Engineer: Our target is a DUF2384 domain-containing protein. What is the site like?

Analyst: It is a mostly helical surface, rich in lysine and arginine, with a short loop between helices. Every structure and binding outcome here is a prediction from modeled target-binder complexes, not a measurement.

Engineer: The target sequence is: MSVSFDTVRSLRKLVRLKLGATELERAYLNAPQTALGDRSPQEILERRDFYEIMRLSVMVSSMSPPNHSDTQAA

The starting antibody Fv is: VH: QVQLVQSGAEVKKPGASVKVSCKASGYTFTDSLMHWVRQAPGQGLEWMGRIIPADGDTKYAPRLQDRVTMTRDTSTSTVYMELSSLRSEDTAVYYCARNDPGQIHIAYWGQGTTVTVSS VL: DVVMTQSPLSLPVTLGQPASISCKSSQSLLDLEGDNDLNWFQQRPGQSPRRLIYEASNRASGVPDRFSGSGSGTDFTLKISRVEAEDVGVYYCMQDNQVPETFGQGTRLEIK

Numbering is sequential along each chain. H: and L: mark the binder's heavy and light chains, and target residues have no prefix. Each step mutates the parent, the best design so far.

We begin with H:S32E in CDR-H1, where the serine has no lasting contact. What happens?

Analyst: Computed binding goes down. The variant has no reliable pose, and the contacts don't explain why.

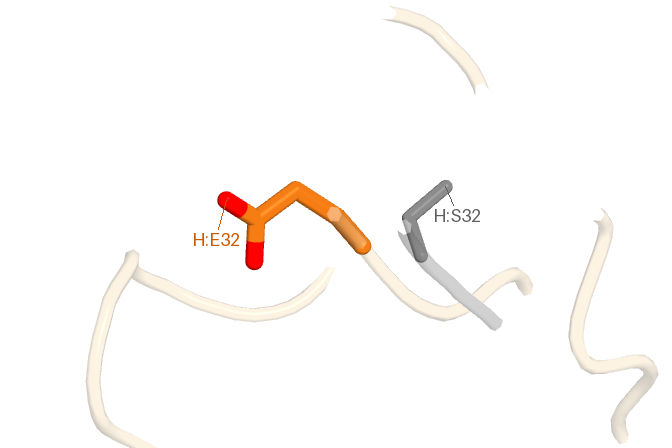
H:S32E has no target residue near enough to draw; close-ups show old side chains in gray, new ones in orange and target residues in blue. These views use one predicted model apiece and draw its polar contacts as dashes; the description keeps to bonds found in a majority of the models.

Engineer: What about H:I52Y with L:E33W? The isoleucine rests on K18, and the glutamate lies against R9, R12 and K13, near the like-charged E25.

Analyst: The pair is predicted to impair binding, and its placement is uncertain. Either large ring might crowd the site.

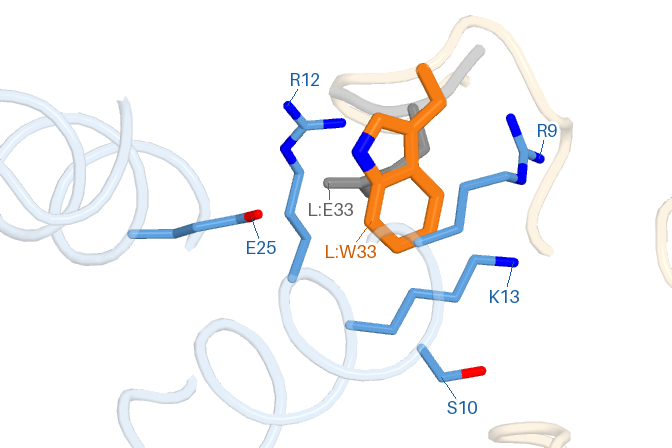
L:E33W is overlaid on the parent's pose beside R9, R12, K13 and E25.

Engineer: In CDR-L3 come L:N97R and L:E101R. The asparagine's backbone hydrogen-bonds to R16, while the glutamate has no regular partner.

Analyst: They are disfavored by the calculation, and no clear pose emerges. Added positive charge probably suits this basic surface poorly.

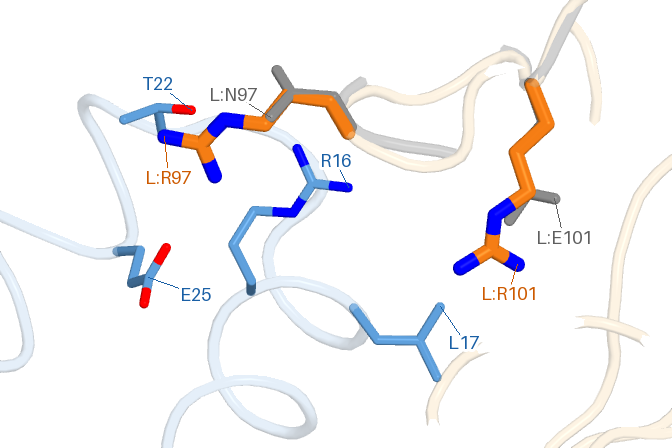
L:N97R and L:E101R are overlaid on the parent's pose with R16, L17, T22 and E25.

Engineer: And L:E33W alone, replacing that glutamate against R9, R12 and K13?

Analyst: It is predicted to diminish binding. The geometry is unresolved, but an acid among these basic residues seems worth more than relief from E25's repulsion.

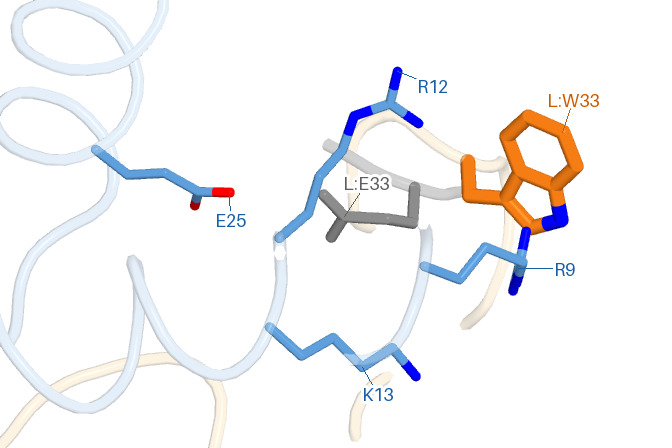
L:E33W alone is superimposed on the parent's pose near R9, R12, K13 and E25.

Engineer: Take L:N97D with L:E101Y. Again, the asparagine bonds to R16 through its backbone, and the glutamate lacks a steady contact.

Analyst: Computed binding goes up, making this the parent. L:D97 forms a salt bridge with R16 and a hydrogen bond with T22, while L:Y101 grazes L17. L:D31 also gains a bridge to R16, though CDR-H3 loses contacts with S10 and K13. Better charge pairing is a plausible reason, but this step cannot separate the mutations.

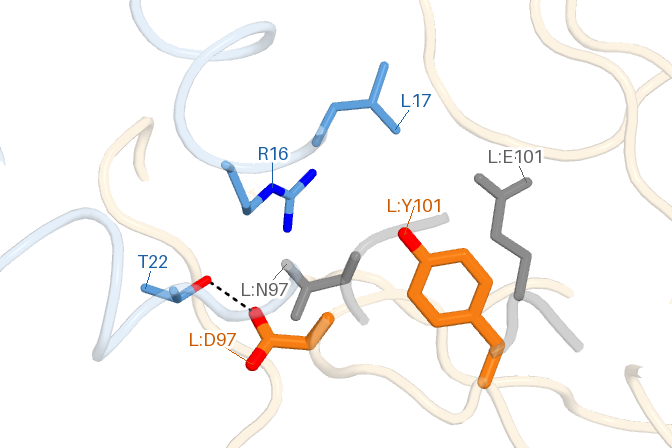
L:N97D and L:E101Y appear with R16, L17 and T22.

Engineer: How do H:T58Y and L:D31Y fare? In this parent the threonine hydrogen-bonds to N67, and the aspartate bridges to R16.

Analyst: The variant is far less likely to bind, by the model, and has no dependable pose. Trading either small polar residue for a ring could be responsible.

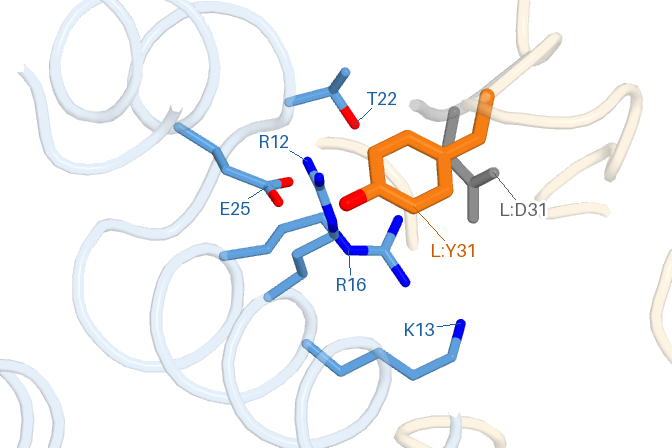
L:D31Y is overlaid on the parent's pose among R12, K13, R16, T22 and E25.

Engineer: L:V99T changes a valine that lies against G20 and bonds to it backbone to backbone. What follows?

Analyst: It is disfavored by the calculation. Threonine keeps both contacts and adds a hydrogen bond to G20's backbone, so the contacts don't explain the result. Perhaps that bond fails to repay the cost of stripping water from the hydroxyl.

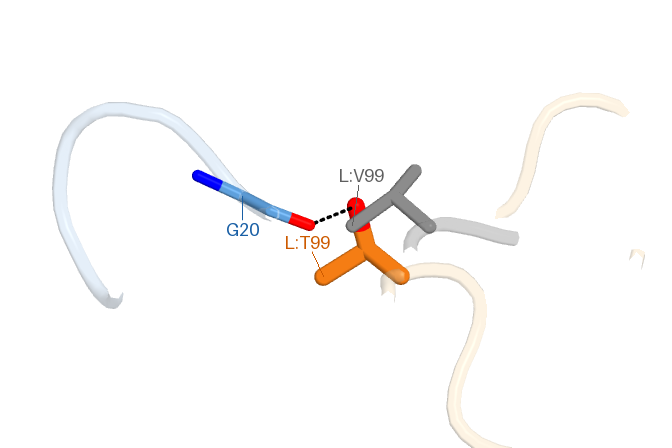
L:V99T is shown beside G20.

Engineer: What of L:D96Y, where the aspartate only brushes R16?

Analyst: It is predicted to boost binding and is carried forward. Tyrosine also just brushes R16. Elsewhere H:I104 settles against R16, and L:D35 loses its bridge to K13. No local contact explains the gain, which may be indirect.

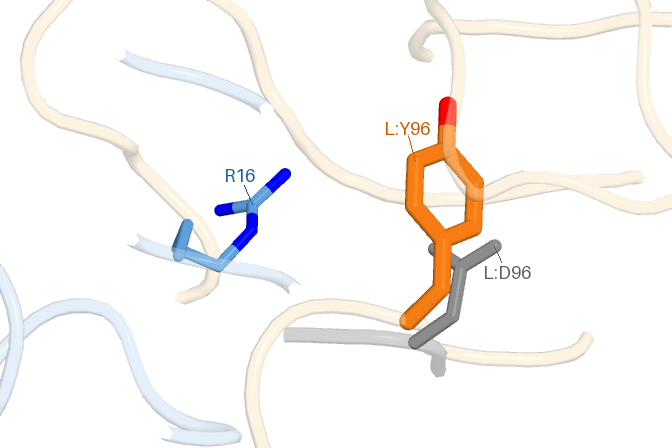
L:D96Y is shown beside R16.

Engineer: In CDR-H2, H:D57T replaces an aspartate that touches S64 and hydrogen-bonds to it.

Analyst: Computed binding goes down sharply. Threonine lies against P65 instead. H:R50 and H:I52 stop packing against L17, and H:K59 loses its bond to K18's backbone. New contacts with K13 and R16 elsewhere apparently cannot offset the loosening of CDR-H2.

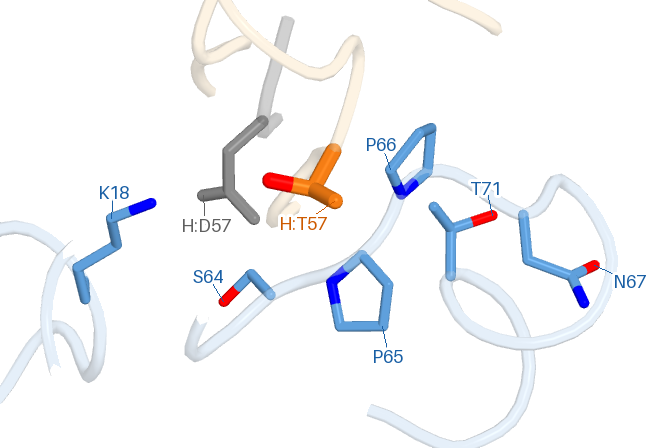
H:D57T appears with K18, S64, P65 and N67.

Engineer: Consider H:R50S with L:D37I. The arginine rests on L17 and bonds to its backbone, and the aspartate forms a salt bridge with R16.

Analyst: Together they are predicted to impair binding severely, with no convincing pose. Each removes a side chain that makes a polar contact, so either loss could matter.

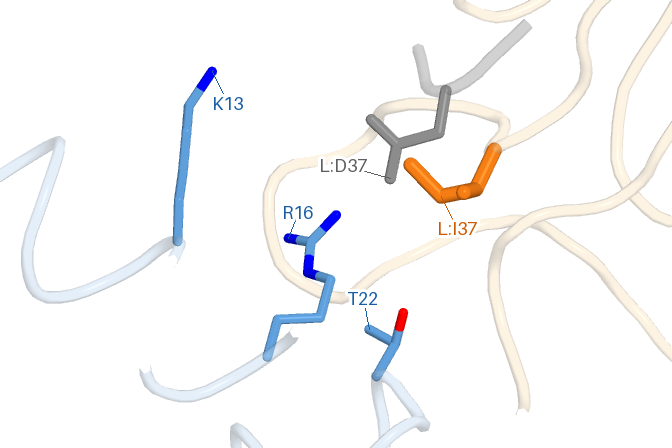
L:D37I appears with K13, R16 and T22.

Engineer: And L:D35Q, at an aspartate paired with R9?

Analyst: That is strongly disfavored by the calculation. Glutamine finds no stable contact and the pose shifts. Although L:E33 no longer sits close to E25, the salt bridge to R9 is gone, and it probably helped position this parent.

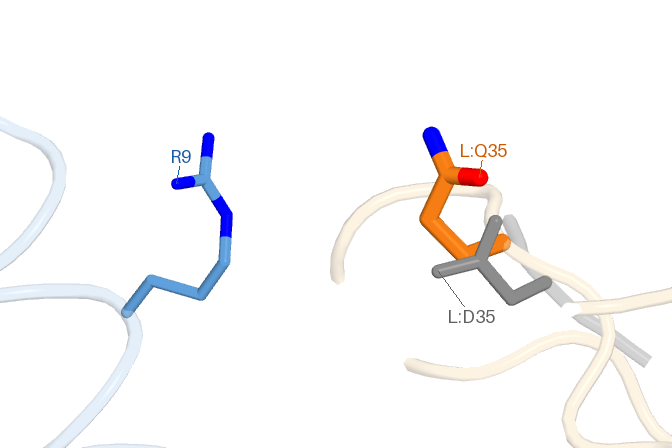
L:D35Q is shown with R9.

Engineer: Next are H:D57E and L:Q98Y. The aspartate bonds to S64, and the glutamine lies against A21.

Analyst: Computed binding goes far down, and the placement is unreliable. Glutamate keeps the charge, so its extra length or the tyrosine's bulk may be at fault.

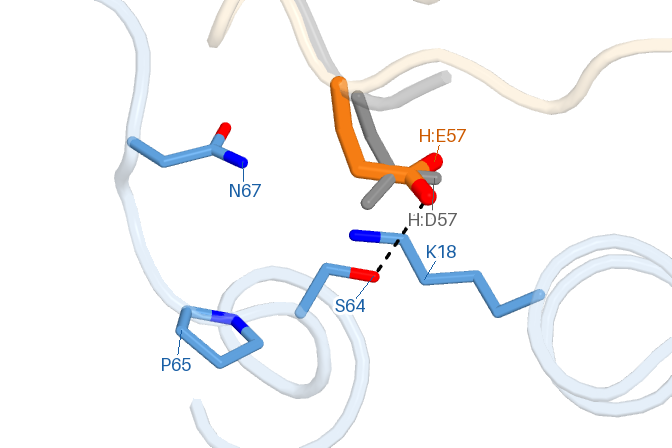
H:D57E appears with K18, S64, P65 and N67.

Engineer: What about H:L33A with L:Y96D? The leucine packs against L17, and the tyrosine, which returns to aspartate, grazes R16.

Analyst: This is predicted to improve binding and becomes the parent. Alanine still touches L17, and the backbones of L:D96 and L:D97 bond to R16. H:D57 reaches K18 and L:E33 bridges to K13, while losses include the H:K59 bond to K18 and the L:D31 bridge to R16. Only H:L33A separates this design from the parent before L:D96Y, so alanine appears helpful in that background, perhaps by letting nearby loops settle.

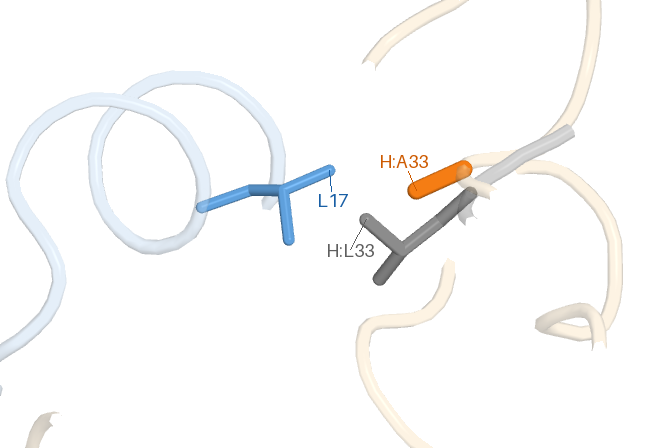
H:L33A is shown beside L17.

Engineer: L:D97N restores the starting asparagine. The aspartate now bonds to R16 through its backbone, and to T22 through both backbone and side chain.

Analyst: The variant is less likely to bind, by the model. Asparagine keeps a hydrogen bond to T22 but loses the backbone bonds, although CDR-L1 gains contacts with R12, K13 and R16. This isolates a preference for aspartate, whose charge may hold the loop near R16.

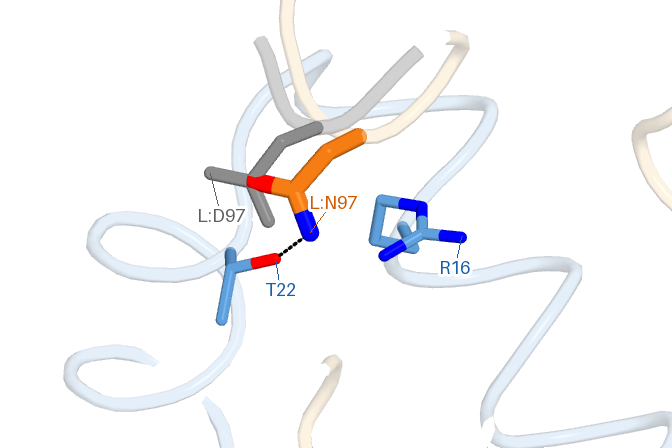
L:D97N appears with R16 and T22.

Engineer: Suppose L:D97N, at that same R16 and T22 contact, comes with L:L32K. The leucine lies across T22, E25 and R26.

Analyst: The pair is predicted to diminish binding greatly, leaving no trustworthy pose. The drop exceeds that of L:D97N alone, which implicates lysine. It may pack less well and repel R26.

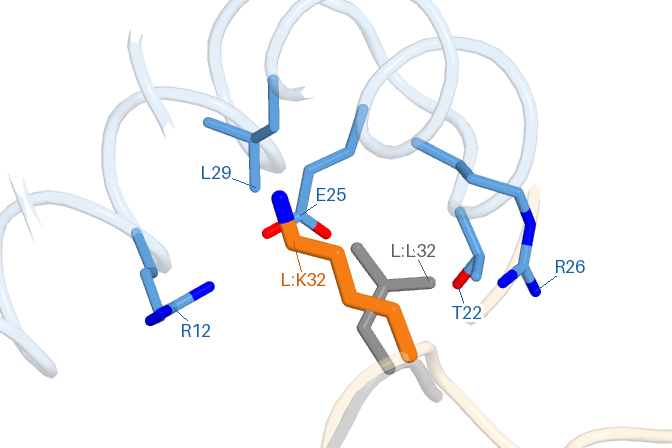
L:L32K is overlaid on the parent's pose near R12, T22, E25, R26 and L29.

Engineer: And L:L32K with L:D97H, replacing the same leucine on T22, E25 and R26 and the aspartate at R16 and T22?

Analyst: Computed binding goes down steeply, again without a settled pose. Histidine offers no rescue, and lost packing and lost negative charge may both contribute.

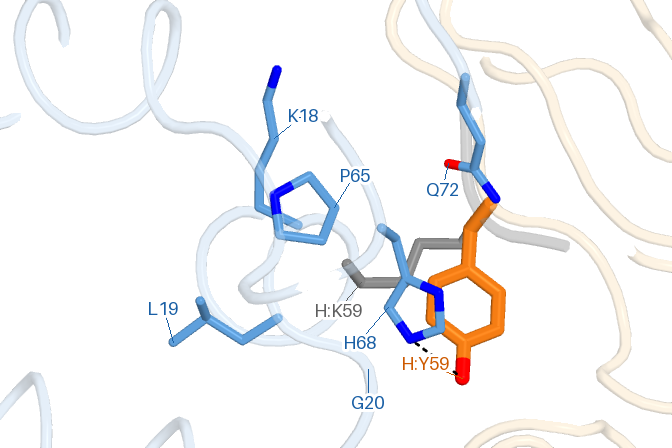
H:K59Y appears with K18, L19, G20 and P65.

Engineer: Take L:L32K with L:D97H, at the leucine on T22, E25 and R26 and the aspartate bonded to R16 and T22.

Analyst: This pair is heavily disfavored by the calculation, as described, but in order it follows another step, H:K59Y with L:D37W. There the lysine lies against L19 and G20, and the aspartate bridges to R16. That variant is also much less likely to bind, by the model, and has no clear pose. Bulky rings or the lost salt bridge could explain it. Neither pair changes the parent.

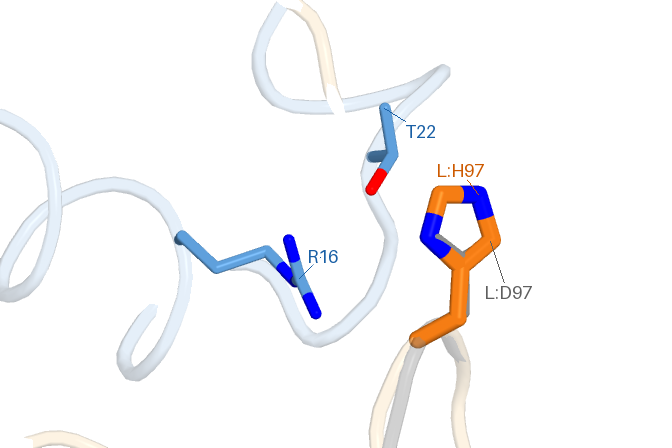
L:D97H is overlaid on the parent's pose with R16 and T22.

Engineer: How about H:Q103W with L:L32R? The glutamine skims R9, and the leucine covers T22, E25 and R26.

Analyst: They are predicted to impair binding badly, and the geometry is uncertain. A positive residue replacing L:L32 is again a suspect, though tryptophan may contribute.

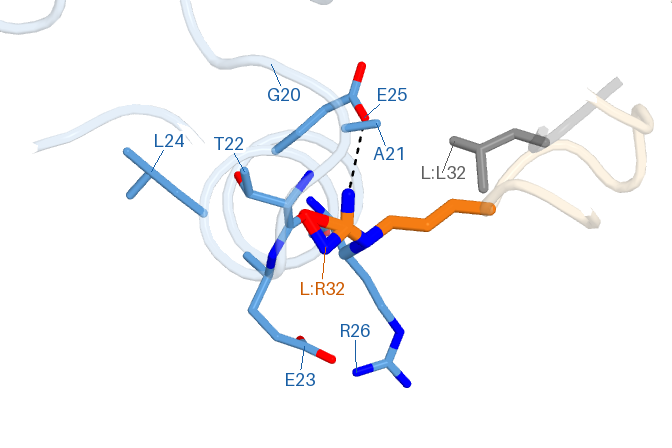
L:L32R appears with T22, E25, R26 and their neighbors.

Engineer: Which design comes out best overall?

Analyst: The one carrying H:L33A, L:N97D and L:E101Y. Its predicted binding is far better than the start's, with moderate confidence in the interface.

Its sequence is: VH: QVQLVQSGAEVKKPGASVKVSCKASGYTFTDSAMHWVRQAPGQGLEWMGRIIPADGDTKYAPRLQDRVTMTRDTSTSTVYMELSSLRSEDTAVYYCARNDPGQIHIAYWGQGTTVTVSS VL: DVVMTQSPLSLPVTLGQPASISCKSSQSLLDLEGDNDLNWFQQRPGQSPRRLIYEASNRASGVPDRFSGSGSGTDFTLKISRVEAEDVGVYYCMQDDQVPYTFGQGTRLEIK

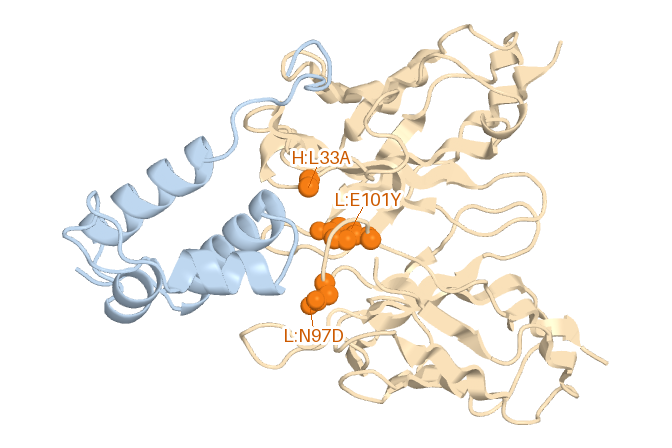
The whole final complex shows the target in pale blue and the binder in pale orange, with side chains that differ from the start as orange spheres.

Engineer: So what does this target want from a binder?

Analyst: The predictions favor light-chain acids facing the basic helix: L:D31 and L:E33 at K13, L:E33 also at R12, and L:D37 at R16. They favor aspartate at L:97, beside R16 and T22, and keeping L:D35 and H:D57.

Nonpolar packing comes from L:L32 against T22, E25 and R26, L:V99 at G20, and a small H:A33 at L17. In CDR-H2, H:R50, H:I52 and H:D55 hold L17 and K18.

The predictions argue against positive charge at L:32 or in CDR-L3, and against large rings in place of the CDR-L1 acids, although much of that evidence comes from paired mutations.